# Editing a minibinder against a DinB superfamily protein

The target was a DinB superfamily protein from Planctomycetota.

Target sequence: MNVRAALKGQYRSALAMLRRAIEPCPPELWDGGGYPTPFWRVAYHTLYFADLYLQPTLASFKPWELHRDDYHDLPWPPGSGPAITDPYTPAQLLEYWARVNDLIDAAVDRLDLDAPESGIPWHQSMPKLEHQLHNIRHIQHHAAMLSGRLRLAGEAEVEWVRSK

Starting binder sequence: QDLEELLQMFVDALRANGMEVDEEVEEVVKSFIEKHGMKPNPESIKFLKKMAPKLGKAKFKSLESLKEALEYFAQ

Structure prediction before any mutation:
């Protein structure tokens, strides 16, 4: 069984589905559309944690150069907290998407998939391999929610990506 | 030991941010720390200290709402 090849294929597939939600998103849904948490903020949250969870540890993580503190967090309850007045643009998030997508092969190859802990403090007890499955599931979770917003608005259906 | 150190720090941070932390709330918070295997290192402490003001503002109506919020922030 080639576990690293399987992880890479599933990472690429989940990220492809996220990109397919971002690209057709119309301006009125990007920072609005009646949802408690804006489309762009869910997309950025997803990319930020995809990036982070591909790293060996939190300490080794270097955030994207355009990272802004608190933009990656989803507020609780949804819709709470001060409004963010300078959202990332679709072009900026697609640039970040490309950076994360390009990291997949090297990041997966360098991970110790036999490590008993994830290297991430709030998931410390989760083994590293299981944490990679968690990361893929987390990407797909948010990509599916964003795709759902587009479908409900009548904008697009995001095609399923089986494997890349 | 590690659990009690981290728990005390987080409880103190929650109280400083306006949350009433009784025994039931403390047990929910303790269970969260245990479940996720968190240790008293700088990264865990930073994560919990960042979370505390957000939780303190939320005004939870039930222990279940608090559990949901903790897991929401740890996704």
């Amino acid at each position: 069984m080639n576990v690293r090849a399987a992880l890479k294929g599933q990472y690429r597939s989940a990220l492809a589905m996220l990109r397919r939600a971002i690209e057709p998103c119309p301006p009125e849904l990007w920072d609005g559309g009646g949802y408690p948490t804006p489309f762009w903020r869910v997309a950025y949250h997803t990319l930020y944690f995809a990036d982070l969870y591909l790293q060996p540890t939190l300490a080794s993580f270097k955030p994207w150069e355009l990272h802004r503190d608190d933009y990656h967090d989803l507020p609780w309850p949804p819709g709470s907290g001060p409004a963010i007045t300078d959202p990332y643009t679709p072009a900026q998030l697609l640039e970040y998407w490309a950076r994360v997508n390009d990291l997949i092969d090297a990041a997966v190859d360098r991970l110790d998939l036999d490590a008993p802990e994830s290297g991430i403090p709030w998931h410390q007890s989760m083994p590293k391999l299981e944490h990679q499955l968690h990361n893929i599931r987390h990407i797909q979770h948010h990509a599916a929610m964003l795709s759902g917003r587009l479908r409900l608005a009548g904008e697009a259906e995001v095609e399923w990506v089986r494997s890349k | 030991q590690d659990l009690e150190e981290l728990l005390q720090m987080f409880v103190d941070a929650l109280r400083a941010n306006g949350m009433e932390v009784d025994e039931e709330v403390e047990e929910v918070v303790k269970s969260f720390i245990e479940k996720h295997g968190m240790k008293p290192n700088p990264e865990s402490i930073k994560f919990l200290k960042k979370m505390a003001p957000k939780l303190g503002k939320a005004k939870f109506k039930s222990l279940e709402s608090l559990k949901e919020a903790l897991e929401y922030f740890a996704q």

All structures and binding effects described here were predicted from computer models of the interface, not measured.

## S44→D and Y72→V

The first candidate, with binder edits S44→D and Y72→V, was a far poorer predicted binder than the starting design. Y72, in helix 4, had rested against target L74, P75 and W76 and hydrogen-bonded to the P75 backbone, while S44 only grazed target P121. Valine lacks tyrosine's ring and reach, and aspartate adds charge near a nonpolar residue. Either could have mattered, but the candidate could not be placed reliably on the target.

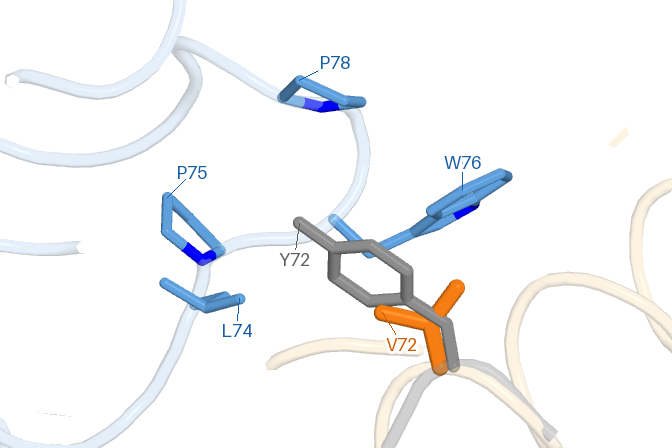
Y72→V overlaid on the earlier pose near target L74, P75 and W76, with the old side chain gray, the new one orange and target residues blue. Throughout, dashed lines are the polar contacts of just the one model drawn; only those that persist from model to model count as bonds in the text.

## F47→L and F73→D

The calculation strongly disfavored F47→L with F73→D. Each phenylalanine had lain against a target tryptophan, F47 against W122 and F73 against W76. No dependable binding arrangement emerged, plausibly because leucine offers less flat surface and aspartate is costly to bury against an aromatic ring.

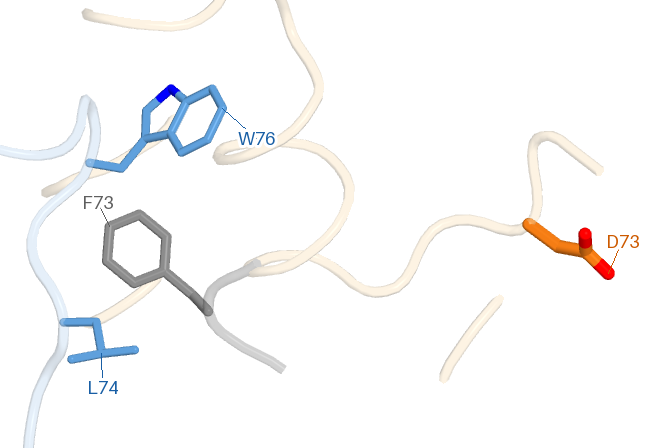
F73→D overlaid on the earlier pose beside target L74 and W76.

## F60→M and A69→I

With F60→M and A69→I, predicted affinity was essentially unchanged. Isoleucine kept alanine's contact with target W76, whereas methionine lost the one F60 had made from its loop, suggesting that this contact was dispensable. The starting design remained the current lead.

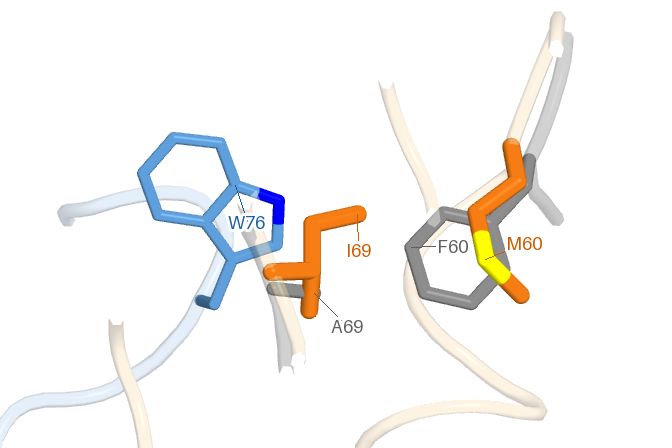
A69→I and F60→M with target W76.

## G37→H and Q75→S

G37→H and Q75→S were predicted to impair binding severely. The binder's terminal Q75 had lain against target H45 and H138, hydrogen-bonded to H138 and H142, and reached Y53 and H134 through its backbone. Serine is probably too short to maintain that network, and histidine may not suit the loop where G37 skimmed target Q124 and S125. The candidate's position was too uncertain to say more.

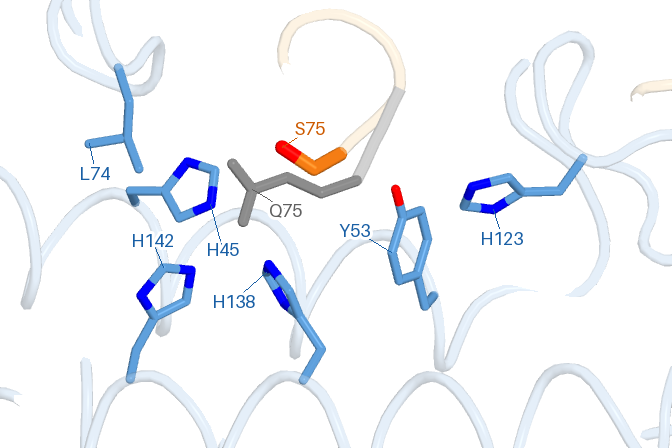
Q75→S overlaid on the earlier pose among target H45, Y53, H138 and H142.

## H36→Y and K50→L

Predicted affinity decreased sharply with H36→Y and K50→L, and no credible complex was obtained. H36, in helix 2, had rested on target W122 and hydrogen-bonded to the backbone of W122, Q124 and S125. K50, in helix 3, had formed salt bridges with target D70 and D73 and a hydrogen bond with target H72. Leucine cannot replace those polar interactions, and tyrosine may have presented its hydrogen-bonding group poorly.

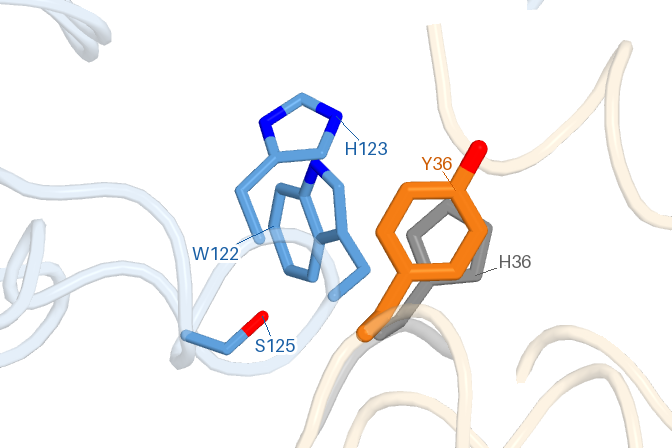
H36→Y beside target W122, H123 and S125.

## V29→A and F73→Y

V29→A with F73→Y gave a better predicted binder, which became the current lead. Y73 preserved the packing against target W76 and added a hydrogen bond to its backbone, although binder M38 lost contact with target W122. The added hydroxyl is a plausible explanation, but position 29, away from the interface, could have contributed through the fold.

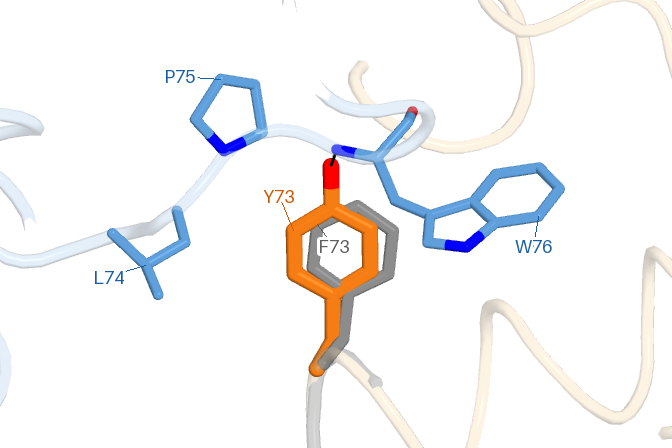
F73→Y beside target L74, P75 and W76.

## H36→R and Y72→H

The calculation favored H36→R with Y72→H, and both edits were carried forward. R36 retained histidine's contacts and added a backbone hydrogen bond to target S125. Binder H72 no longer leaned on target P75, but stayed against L74 and W76 and hydrogen-bonded to the L74 backbone. Binder F60 lost its W76 contact. Both new side chains combine a flat surface with hydrogen-bond donors, which may suit target loops exposing tryptophan beside backbone carbonyls.

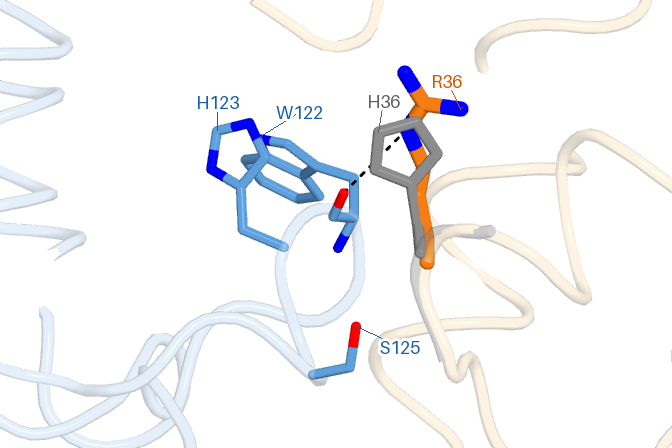
H36→R beside target W122, H123 and S125.

## Q1→S and K35→E

Predicted affinity increased with Q1→S and K35→E, making this candidate the current lead. Position 1 made no lasting target contact. K35 had by now only brushed target S125, whereas E35 hydrogen-bonded to it through its own backbone, and binder E43 gained contact with target A59. Since neither new contact involved an edited side chain, a small shift in seating may have been responsible.

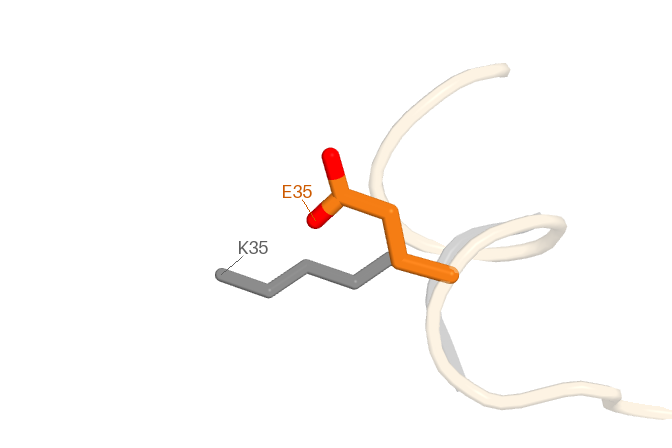
Close-up of K35→E, with no target residue near enough to draw.

## F60→P and E68→Q

F60→P with E68→Q left predicted binding about the same and was not kept. Position 60 stayed clear of the target. Neutral Q68 settled against target W76, which E68 had scarcely reached, without evident benefit.

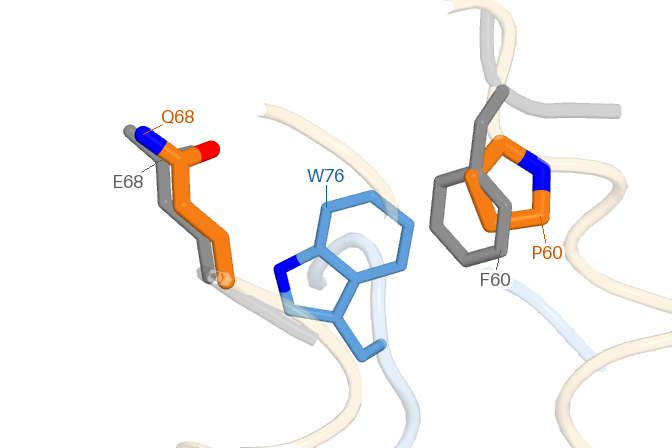
E68→Q and F60→P with target W76.

## K57→A and E68→Q

The calculation was indifferent to K57→A with E68→Q, so the current lead stood. Q68 again met target W76, while neither lysine nor alanine at position 57 in helix 3 engaged the target.

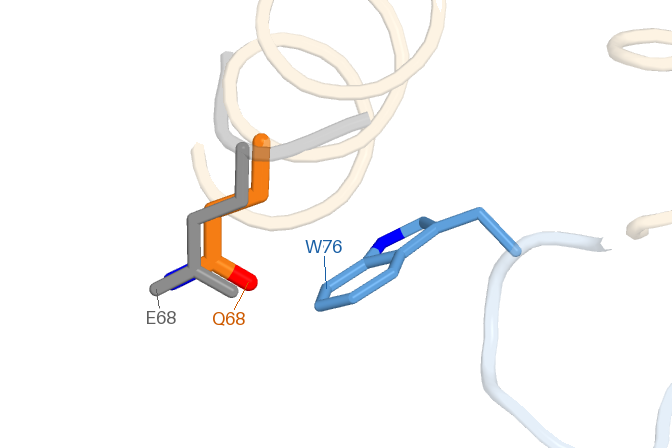
E68→Q beside target W76.

## I33→L and L63→G

I33→L with L63→G produced a much poorer predicted binder with no well-defined placement. Neither original residue had made sustained contact with the target, so lost interface contacts did not explain the result. Glycine removes a hydrophobic side chain and destabilizes helices, so it may have loosened helix 4, although a repacking of helix 2 by L33 was also possible.

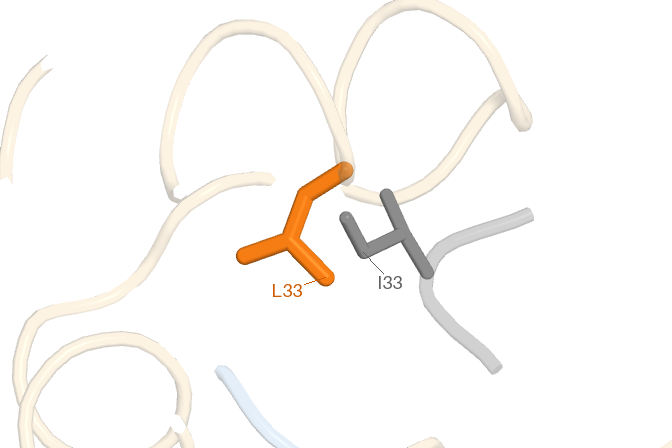
I33→L overlaid on the earlier pose, with no target residue near enough to draw.

## R15→E and E68→Q

R15→E and E68→Q had little effect on predicted affinity and were set aside. The charge reversal in helix 1 lay outside the interface. Q68 once more packed against target W76, suggesting that extra contact at this edge was worth little.

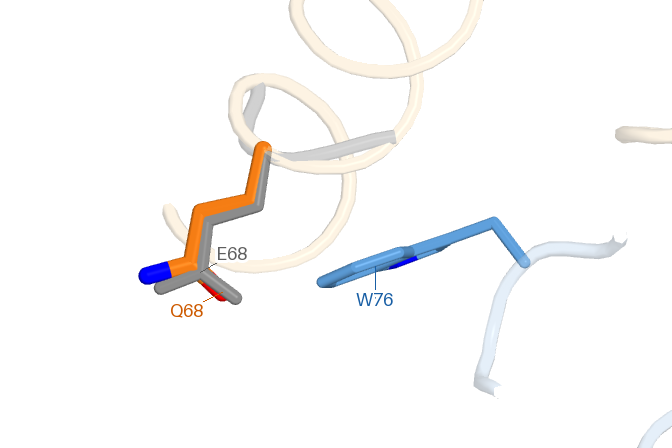
E68→Q next to target W76.

## G37→L and M38→S

The loop edits G37→L and M38→S were heavily disfavored by the calculation, leaving the binding arrangement unresolved. M38 had covered target P121, a nonpolar contact that small, polar serine is unlikely to replace. Leucine, like histidine earlier, may also have denied position 37 a backbone shape accessible to glycine near target Q124 and S125.

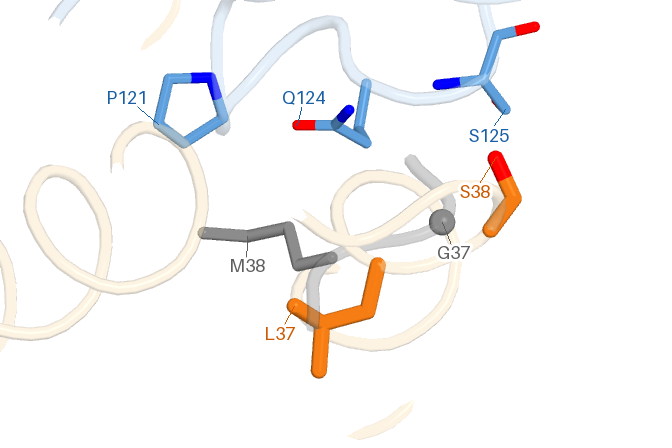
M38→S and G37→L overlaid on the earlier pose near target P121, Q124 and S125.

## D22→T and V25→L

Predicted affinity held roughly steady with D22→T and V25→L, and neither was adopted. These positions, in a loop and helix 2 respectively, stayed out of the interface before and after editing.

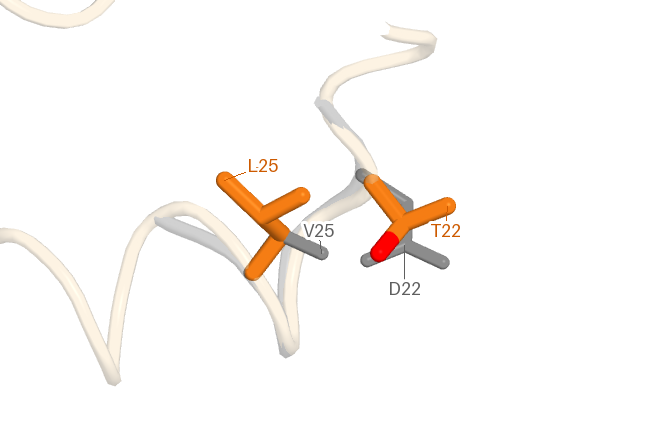
D22→T and V25→L, with no target residue near enough to draw.

## E35→K and H72→Y

Two reversions, E35→K and H72→Y, were predicted to impair binding and were discarded. K35 kept the backbone hydrogen bond to target S125, showing that it did not require glutamate. Y72 regained contact with target P75 but lacked histidine's bond to the L74 backbone, and binder Q75 lost a hydrogen bond it had been making to target H45. These losses may have outweighed the extra packing.

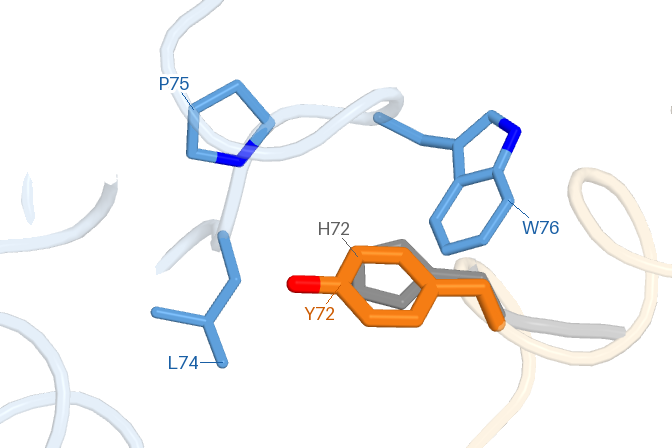
H72→Y beside target L74, P75 and W76.

## E35→A and K54→Y

E35→A with K54→Y was a poorer predicted binder, leaving the current lead in place. A35 hardly reached target S125. Y54 replaced lysine's salt bridge to target D73 with hydrogen bonds to D70 and D73 and packing on D73. Binder K50 switched its salt bridge from target D69 to D73, binder Y73 gained contact with target P75, and binder H72 stopped packing on target L74. A neutral ring may serve this acidic loop less well than a positive charge, though the change at position 35 could also have been responsible.

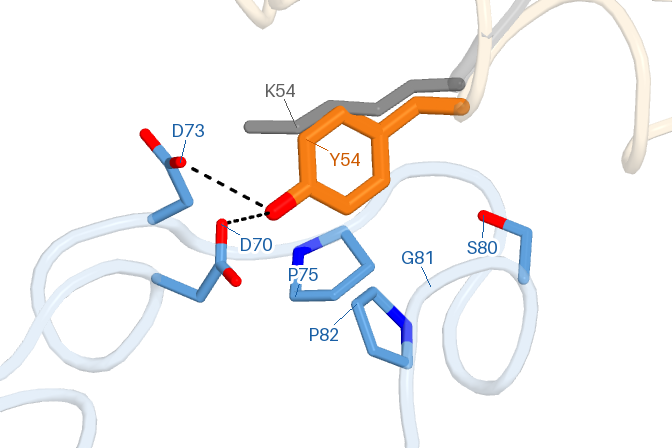
K54→Y near target D70, D73 and P75.

## A69→P and Y73→F

Predicted affinity decreased greatly with A69→P and Y73→F, and the candidate was rejected. Both residues still touched target W76, but F73 lacked tyrosine's hydrogen bond to its backbone. Because earlier leads had tolerated phenylalanine, the size of the loss suggested that proline also disturbed helix 4.

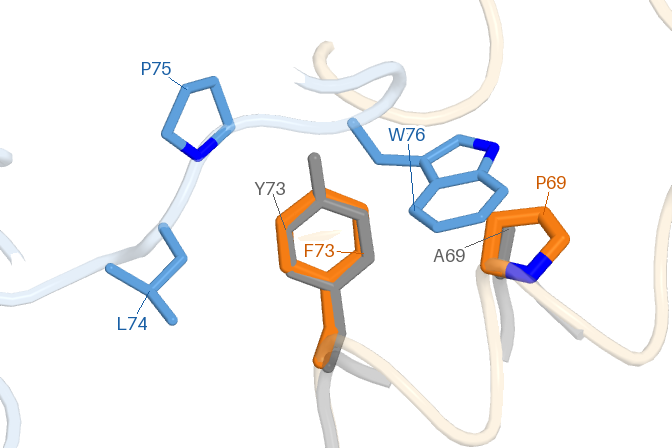
Y73→F and A69→P beside target L74, P75 and W76.

## What the predictions favor

The best design carried Q1→S, V29→A, K35→E, H36→R, Y72→H and F73→Y. It was a far better predicted binder than the start, with a confidently modelled interface.

Final binder sequence: SDLEELLQMFVDALRANGMEVDEEVEEVAKSFIEERGMKPNPESIKFLKKMAPKLGKAKFKSLESLKEALEHYAQ

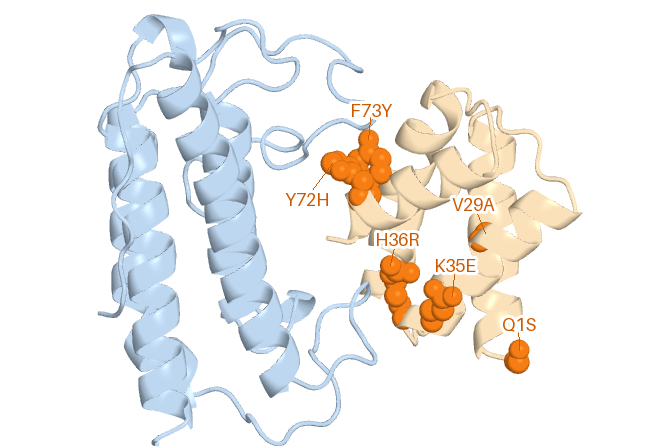
The final complex, with the target pale blue, the binder pale orange and side chains that differ from the start as orange spheres.

Because edits came in pairs, single-residue preferences remain inferences. Around target L74 and W76, the predictions favor rings that also donate hydrogen bonds, namely binder H72 and Y73, with alanine or isoleucine at position 69. Along the target's P121–S125 loop, they favor E35 and R36 for hydrogen bonding, glycine at 37, and nonpolar packing from M38, F47 and A74. Binder K50 and K54 complement acidic target D69 and D73, while binder Q75 supplies a long polar side chain for target H45, H138 and H142.

The predictions argue against shortening these interface side chains, placing an acid at binder position 73, neutralizing the two lysines, replacing G37 with a bulky residue, or introducing glycine or proline into helix 4.